Nanobody substitutions against a YlxR domain-containing protein

The nanobody covers the C-terminal helix and short tail of its target, a YlxR domain-containing protein from Chloroflexota, and reaches a lysine and a glutamate on a second helix. All structures and binding outcomes here are computed predictions, not measurements.

Target sequence: MKHTRPKHVPERTCIGCREIRPKRELIRIVRTESGGVEIDQTGKRSGRGAYLCKAKTCWEAGLKKEHLDRALRMKIAAEDRRRMAQYGETLPG

Starting nanobody: DVQLVESGGGLVQAGGSLRLSCAASGFELKKTPMYWGRQAPGKGREWVSGIAVDSVFSAYASSVKGRFTISRDNAKNTLYLQMNNLKPEDTALYYCARRIRKKKKRKSYWGQGTQVTVSS

Predicted structure:
Amino acid sequence: MKHTRPKHVPERTCIGCREIRPKRELIRIVRTESGGVEIDQTGKRSGRGAYLCKAKTCWEAGLKKEHLDRALRMKIAAEDRRRMAQYGETLPG
Amino acid sequence: DVQLVESGGGLVQAGGSLRLSCAASGFELKKTPMYWGRQAPGKGREWVSGIAVDSVFSAYASSVKGRFTISRDNAKNTLYLQMNNLKPEDTALYYCARRIRKKKKRKSYWGQGTQVTVSS
């Protein structure tokens, strides 16, 4: 690339490292209508989302304290927090 | 005494399939995240796939997503990598790995690897 004029490639901030990246390079965690959280692997689920790099260190940082809670405007249940941490353990870094 | 032993590699034509196995001993596979990596000739190690402790989640490098599947059988203490639609660029030494935290450092343990060669 590296310059084109791609107005169709949105960018998002990783809540772990605070870097701005193309949305496709990030993993979306979405607030569900049932009041939980899920990994949105397609990026097409409706609802409020938060984004993290595809790196374990960003997931560790993003899941600390209330970073994810604030991004999703919800209190994350312990079970959901555990599941998100387990997903992060699958990633490189 | 931790040991990881990979097997199932070989020579296969492009488009073919192989299933790799990684027999683990000295620890319980179910209690740790597990990974597959590979190293092509003259290149550094590349992460291929990882699987969570409860096996609910798995992740893949973009170059293999949709073609490779990581899984494990906790009763047999064995990790697997099903590789479909193989391409010449998949040629590499494939190894399984575990990552542990030891005090203030993460440490990875790798097996010796199993060679996969994909001919065109």

Numbering is sequential along each chain and follows no antibody scheme. At the start, binder Phe57 in CDR2 lies against target Arg83, Gln86 and Tyr87. In CDR1, Pro33 rests on target Glu89, while Tyr35 hydrogen-bonds to that residue's backbone and meets target Thr90. Framework Trp47 covers target Pro92. In CDR3, Arg99 hydrogen-bonds to the backbone of target Leu91 and Arg106 forms a salt bridge with target Glu60, though both arginines lie near the like-charged target Lys56. This nanobody is the first lead.

1. Applied to the current lead, I51L is predicted to be binding-neutral. Ile51 in CDR2 only grazes target Thr90, and leucine does the same. Exchanging similar hydrophobic side chains at so marginal a contact appears to matter little, and the lead keeps Ile51.

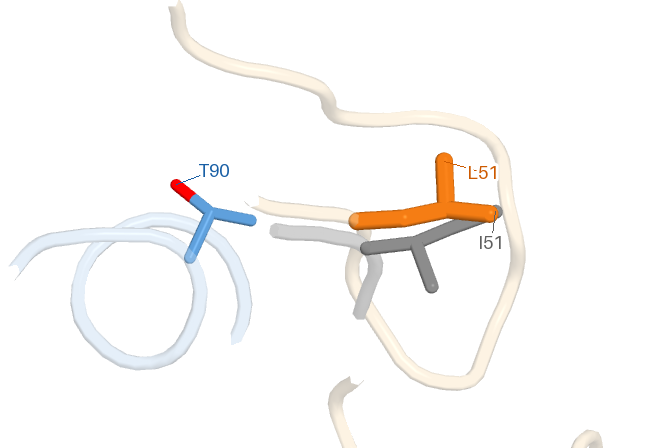
I51L beside target Thr90, with the old side chain in gray, the new one in orange and the target residue in blue. Each close-up shows one of several predicted models, with close polar atoms joined by dashes; the text follows the consensus of the predictions, so the two can differ.

2. In the A52H variant, predicted recognition of the target is poorer than in the current lead. Ala52 in CDR2 lightly touches target Gln86 and Thr90, whereas the histidine variant cannot be placed reliably. An imidazole ring may be too bulky this close to the helix. Ala52 stays.

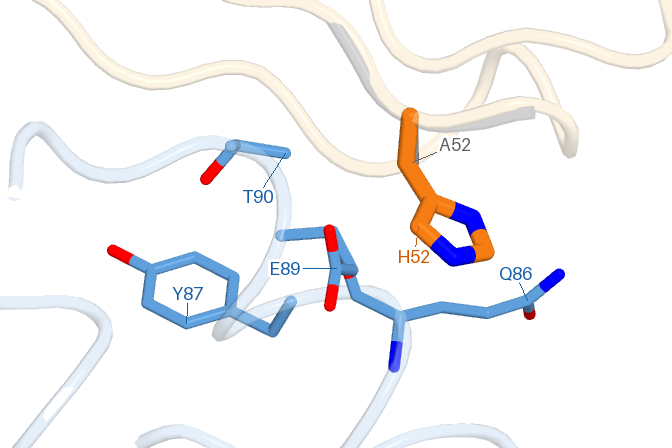
A52H laid onto the earlier design's pose, with target Gln86, Tyr87, Glu89 and Thr90.

3. With E28T/F57I/S58K, the binder is expected to bind the target as before. Position 28 in CDR1 makes no lasting contact either way. In CDR2, Ile57 retains phenylalanine's contacts with target Arg83, Gln86 and Tyr87, and Lys58 brushes target Tyr87 but loses serine's faint touch on Thr90. Binder Trp47 gains a hydrogen bond to the target Thr90 backbone and binder Ala59 settles against target Tyr87, without net benefit. The lead is unchanged.

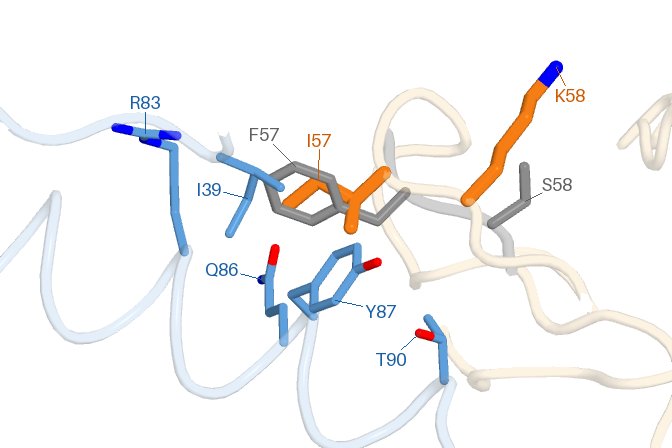
F57I/S58K with target Ile39, Arg83, Gln86, Tyr87 and Thr90.

4. Applied to the current lead, G50N strongly disfavors predicted binding. Gly50 in CDR2 just reaches target Thr90, and with asparagine no dependable binding arrangement emerges. The lack of a side chain here probably lets the helix approach closely, and Gly50 is retained.

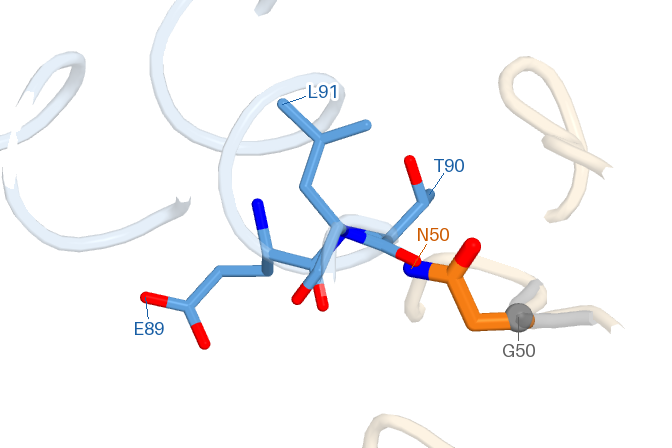
G50N laid onto the earlier design's pose, with target Glu89, Thr90 and Leu91.

5. In the I51H variant, modelled recognition is poorer than in the current lead. Binder Ile51 has only a glancing contact with target Thr90, yet histidine leaves the complex uncertain. Since leucine is tolerated, an aliphatic side chain may be needed to support CDR2 itself. The substitution is dropped.

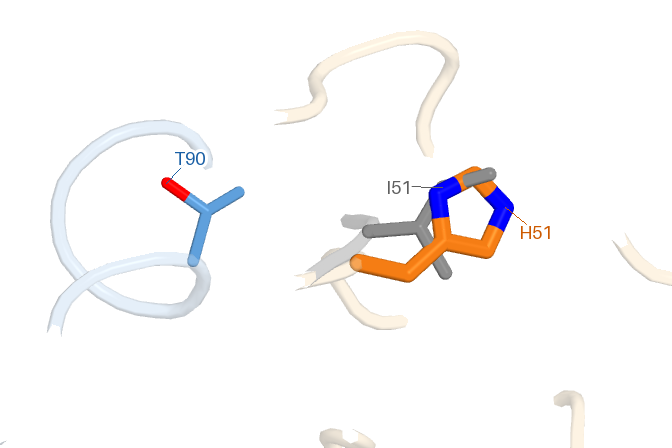
I51H with target Thr90.

6. Carrying P33K/V53L/A59K, the binder is predicted to bind far less readily. In the lead, binder Pro33 rests on target Glu89, binder Val53 skims target Gln86, and binder Ala59 skims target Tyr87, Thr90 and Leu91. The variant has no trustworthy placement. Its larger side chains may crowd the helix, but none can be blamed individually, and none is kept.

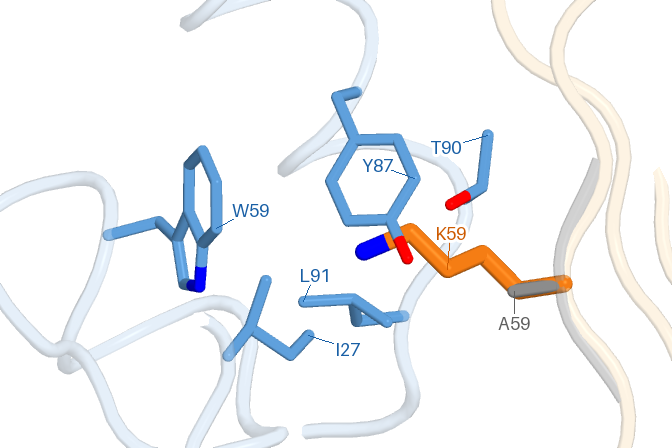
A59K laid onto the earlier design's pose, with target residues including Tyr87, Thr90 and Leu91.

7. Applied to the current lead, P33V favors predicted binding. Valine at this CDR1 position lies against target Glu89 just as proline does, so the contacts alone do not explain the gain. Its compact branch may fit the glutamate's methylene groups better, or removing proline may relax the backbone. This design becomes the lead.

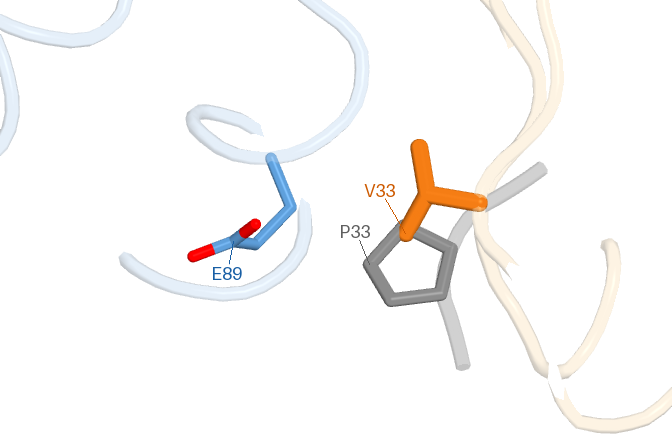
P33V with target Glu89.

8. In the S108F variant, computed recognition is improved over the current lead. Neither serine nor phenylalanine at this CDR3 position contacts the target consistently, and a salt bridge from binder Arg101 to target Glu89 disappears. The benefit may be indirect, perhaps through loop conformation. Phe108 is carried forward with Val33.

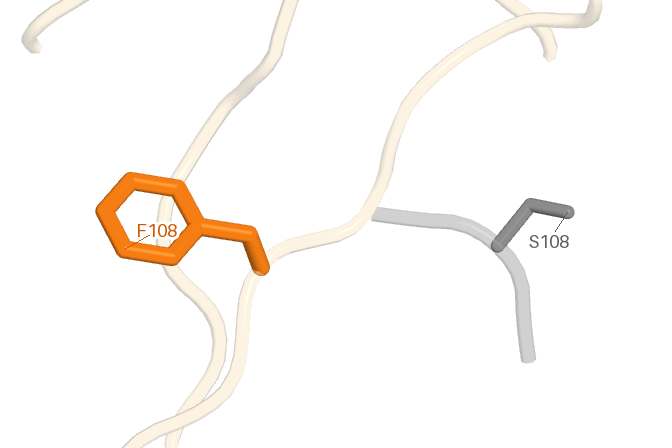
S108F, with the old binder laid onto the new pose and no target residue near enough to draw.

9. With V33L, the binder is expected to bind much less readily. Binder Val33 sits against target Glu89, while the leucine variant finds no convincing position on the target. Leucine reaches farther than proline or valine, which suggests a tight size limit. The lead keeps Val33.

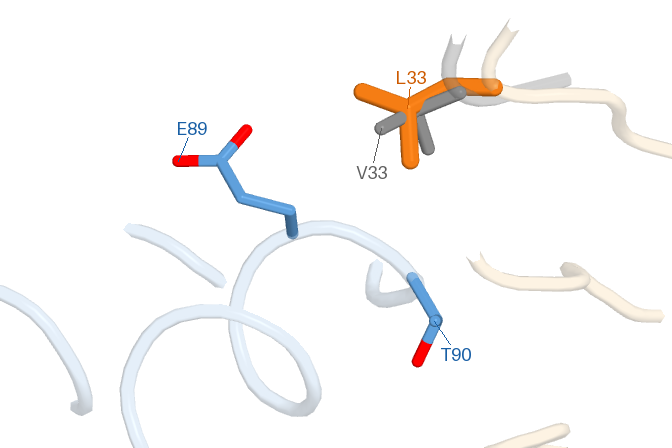
V33L with target Glu89 and Thr90.

10. Applied to the current lead, S58R/A59H/R106K strongly disfavors modelled binding. Beforehand, binder Ser58 grazes target Tyr87, binder Ala59 lies against it, and binder Arg106 pairs with target Glu60. Afterwards the complex is too uncertain to read. Lysine preserves the charge at 106, making crowding in CDR2 a plausible but unisolated cause. The set is discarded.

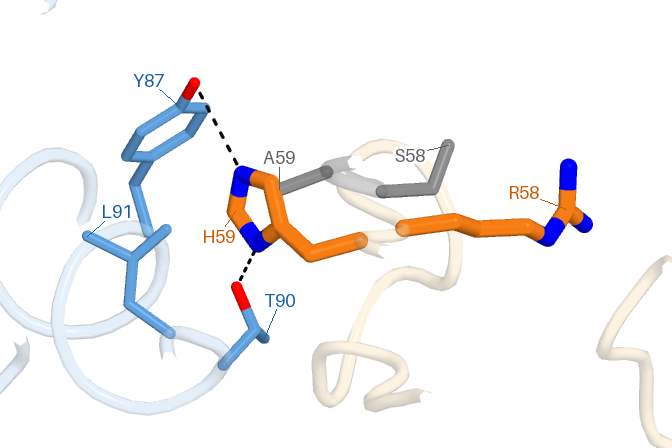
S58R/A59H with target Tyr87, Thr90 and Leu91.

11. In the F57I/K102V/K107D variant, predicted recognition is improved over the current lead. Binder Ile57 covers target Arg83, Gln86 and Tyr87 as phenylalanine does, and CDR3 positions 102 and 107 have no persistent contact before or after. Reducing the loop's positive charge may suit this basic target. F57I also appears in the neutral design 3, but no substitution here is tested alone, so the credit goes to the set. All three enter the lead.

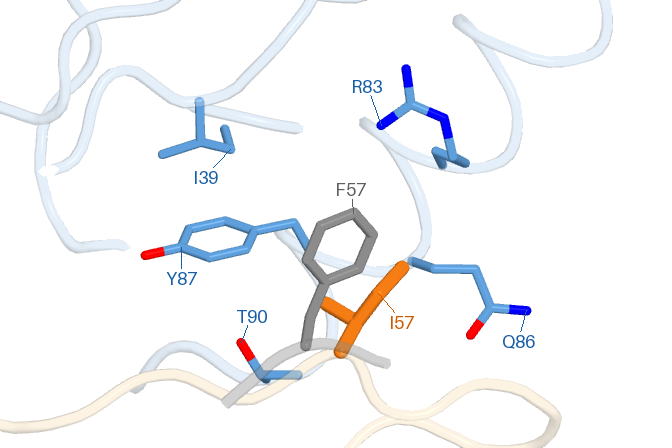
F57I with target Ile39, Arg83, Gln86, Tyr87 and Thr90.

12. Carrying V33G/D54S/S55T, the binder is computed to bind far less readily. In the lead, binder Val33 meets target Glu89, while in CDR2 Asp54 brushes target Gln86 and Ser55 has no stable partner. The variant cannot be positioned with confidence. Glycine removes a packing side chain and may loosen CDR1, though the CDR2 substitutions could also contribute. The lead stands.

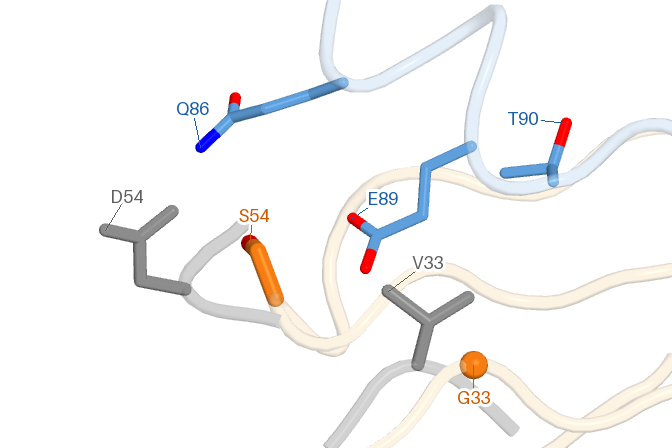
V33G/D54S with target Gln86, Glu89 and Thr90.

13. Applied to the current lead, A59V strongly disfavors predicted binding. Binder Ala59 rests on target Tyr87, and valine extends that contact to Thr90 and Leu91. However, hydrogen bonds are lost from binder Trp47 to the target Thr90 backbone and from binder Ser62 to target Lys54. The extra bulk seems to wedge the surfaces apart, and Ala59 stays.

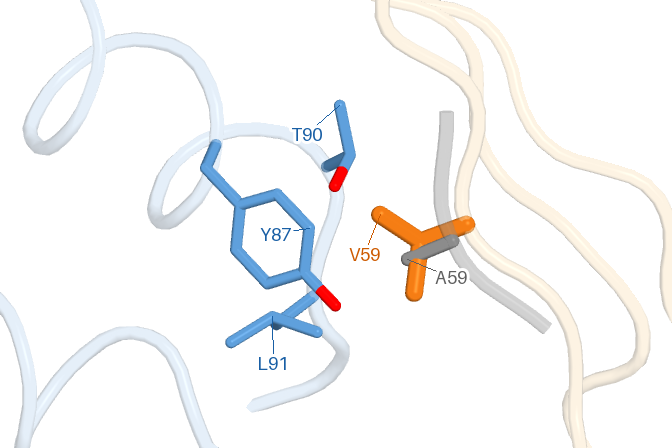
A59V with target Tyr87, Thr90 and Leu91.

14. In the A52Q variant, modelled recognition is poorer than in the current lead. Glutamine keeps alanine's contact with target Gln86, hydrogen-bonds to its backbone and presses on target Thr90. Binder Lys65 also gains a hydrogen bond to the target Gln41 backbone. Yet binder Val33 loses its contact with target Glu89, suggesting that accommodating glutamine shifts the helix away from CDR1. The substitution is not kept.

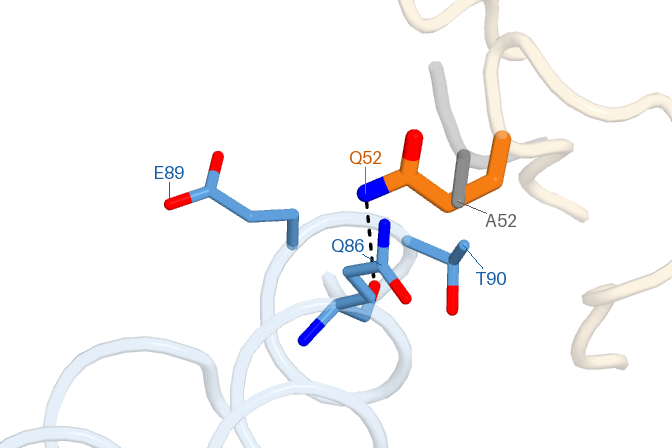
A52Q with target Gln86, Glu89 and Thr90.

15. With A52N/S58T/R106Y, the binder is expected to bind much less readily. Binder Asn52 only skims target Gln86 and Thr90, where alanine sits firmly on Gln86. Binder Thr58 still grazes target Tyr87 but no longer Thr90. Binder Tyr106 gives up the salt bridge and the like-charge pairing, instead hydrogen-bonding to target Lys56 and Glu60 and lying against Lys56, Thr57 and Gly93. These new contacts do not rescue the combination, and the lead is unchanged.

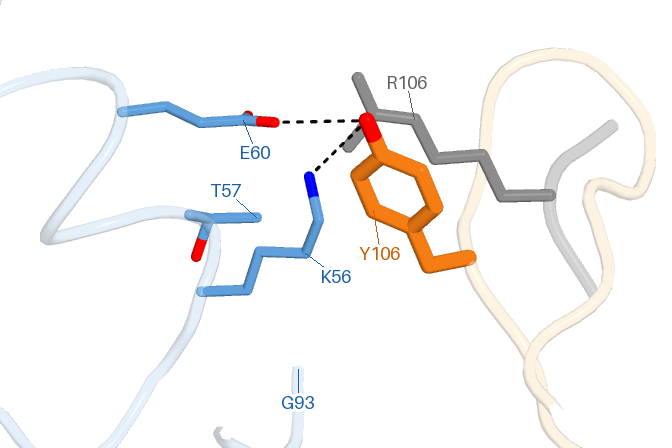
R106Y with target Lys56, Thr57, Glu60 and Gly93.

16. Applied alone to the current lead, A52N strongly disfavors computed binding. Alanine's snug contact with target Gln86 again gives way to faint touches on Gln86 and Thr90, perhaps leaving a polar amide without a partner. Asn52 is thus enough to account for a large loss like that in design 15, and the value of binder Thr58 and Tyr106 remains open. Ala52 is retained.

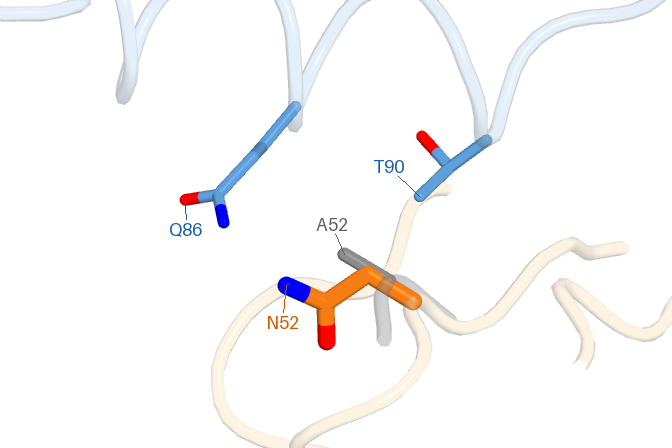
A52N with target Gln86 and Thr90.

17. In the V33I/A52N/S58G variant, predicted recognition is far poorer than in the current lead. The lead sets Val33 on target Glu89, Ala52 on target Gln86, and Ser58 near target Tyr87 and Thr90, whereas the variant gives no reliable complex. Because A52N is damaging alone, little can be inferred about its companions. None is adopted.

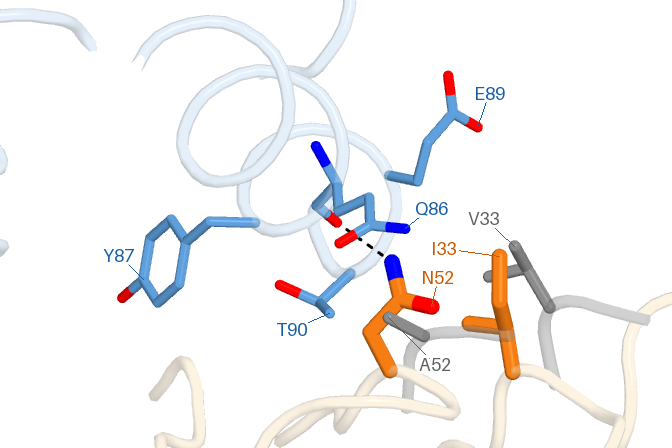
V33I/A52N with target Gln86, Tyr87, Glu89 and Thr90.

18. Carrying I57N, the binder is predicted to bind less readily. Binder Asn57 still meets target Gln86 and Tyr87 but loses Arg83, which both isoleucine and phenylalanine reach. A hydrophobic side chain probably better suits the tyrosine ring and the arginine's aliphatic stem. Ile57 stays.

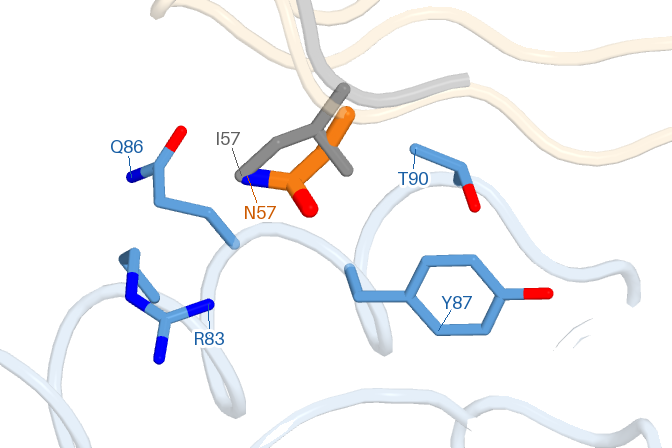
I57N with target Arg83, Gln86, Tyr87 and Thr90.

19. Applied to the current lead, R101I is modelled as binding-neutral. Neither arginine nor isoleucine at this CDR3 position holds a contact with the target in this background. Removing further positive charge brings no evident gain here, and the lead keeps Arg101.

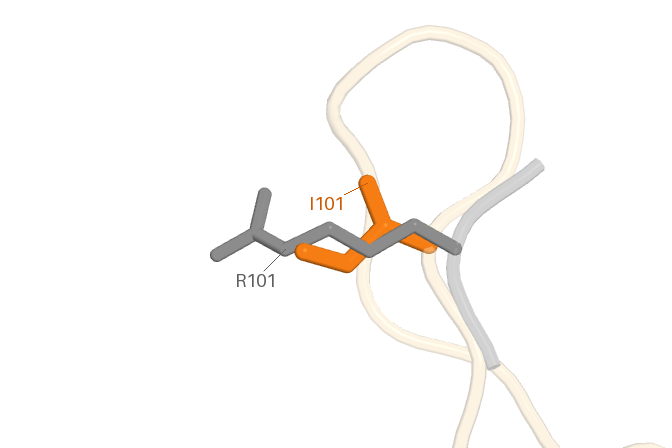
R101I, with no target residue near enough to draw.

The best overall is design 11, which carries P33V/F57I/K102V/K107D/S108F relative to the start. Its predicted binding is far better than that of the starting nanobody, and its interface is modelled with moderate confidence.

Final nanobody: DVQLVESGGGLVQAGGSLRLSCAASGFELKKTVMYWGRQAPGKGREWVSGIAVDSVISAYASSVKGRFTISRDNAKNTLYLQMNNLKPEDTALYYCARRIRVKKKRDFYWGQGTQVTVSS

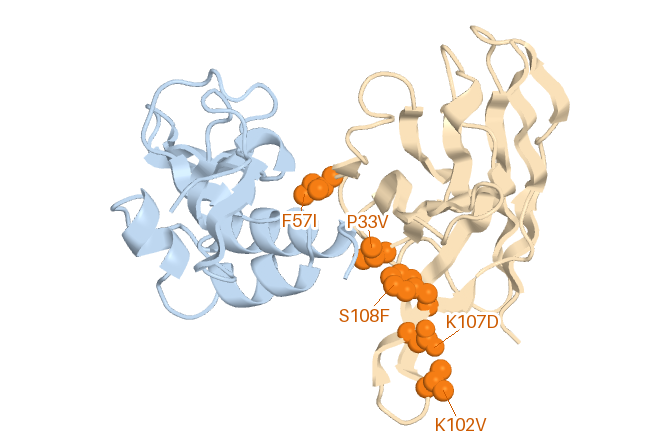
The final complex, with the target in pale blue, the binder in pale orange and side chains that differ from the start as orange spheres.

The predictions favor a close fit of small binder side chains against the target's C-terminal helix: valine at 33 on target Glu89, glycine at 50, alanine at 52 on target Gln86, and alanine at 59 on target Tyr87. Position 57 suits a larger hydrophobic residue, isoleucine or phenylalanine, spanning target Arg83, Gln86 and Tyr87. Position 51 accepts isoleucine or leucine.

Around this patch, the favored design uses aromatic Tyr35 and Trp47 for packing and for hydrogen bonds to the backbone of target Glu89 and Thr90. Its Arg99 bonds to the backbone of target Leu91 and Gly93, Arg106 pairs with target Glu60, and framework Ser62 and Lys65 bond to target Lys54 and Gln41, respectively. None of these is varied alone, so their roles rest on the modelled structure. Away from the interface, the predictions favor Phe108 and, as a set with Ile57, Val102 and Asp107.

The predictions argue against added bulk or polarity at binder positions 50, 52 and 59, and against leucine at 33, histidine at 51 and asparagine at 57. On this surface, a side chain that gains contacts of its own can still weaken predicted binding, apparently by disturbing those of its neighbors.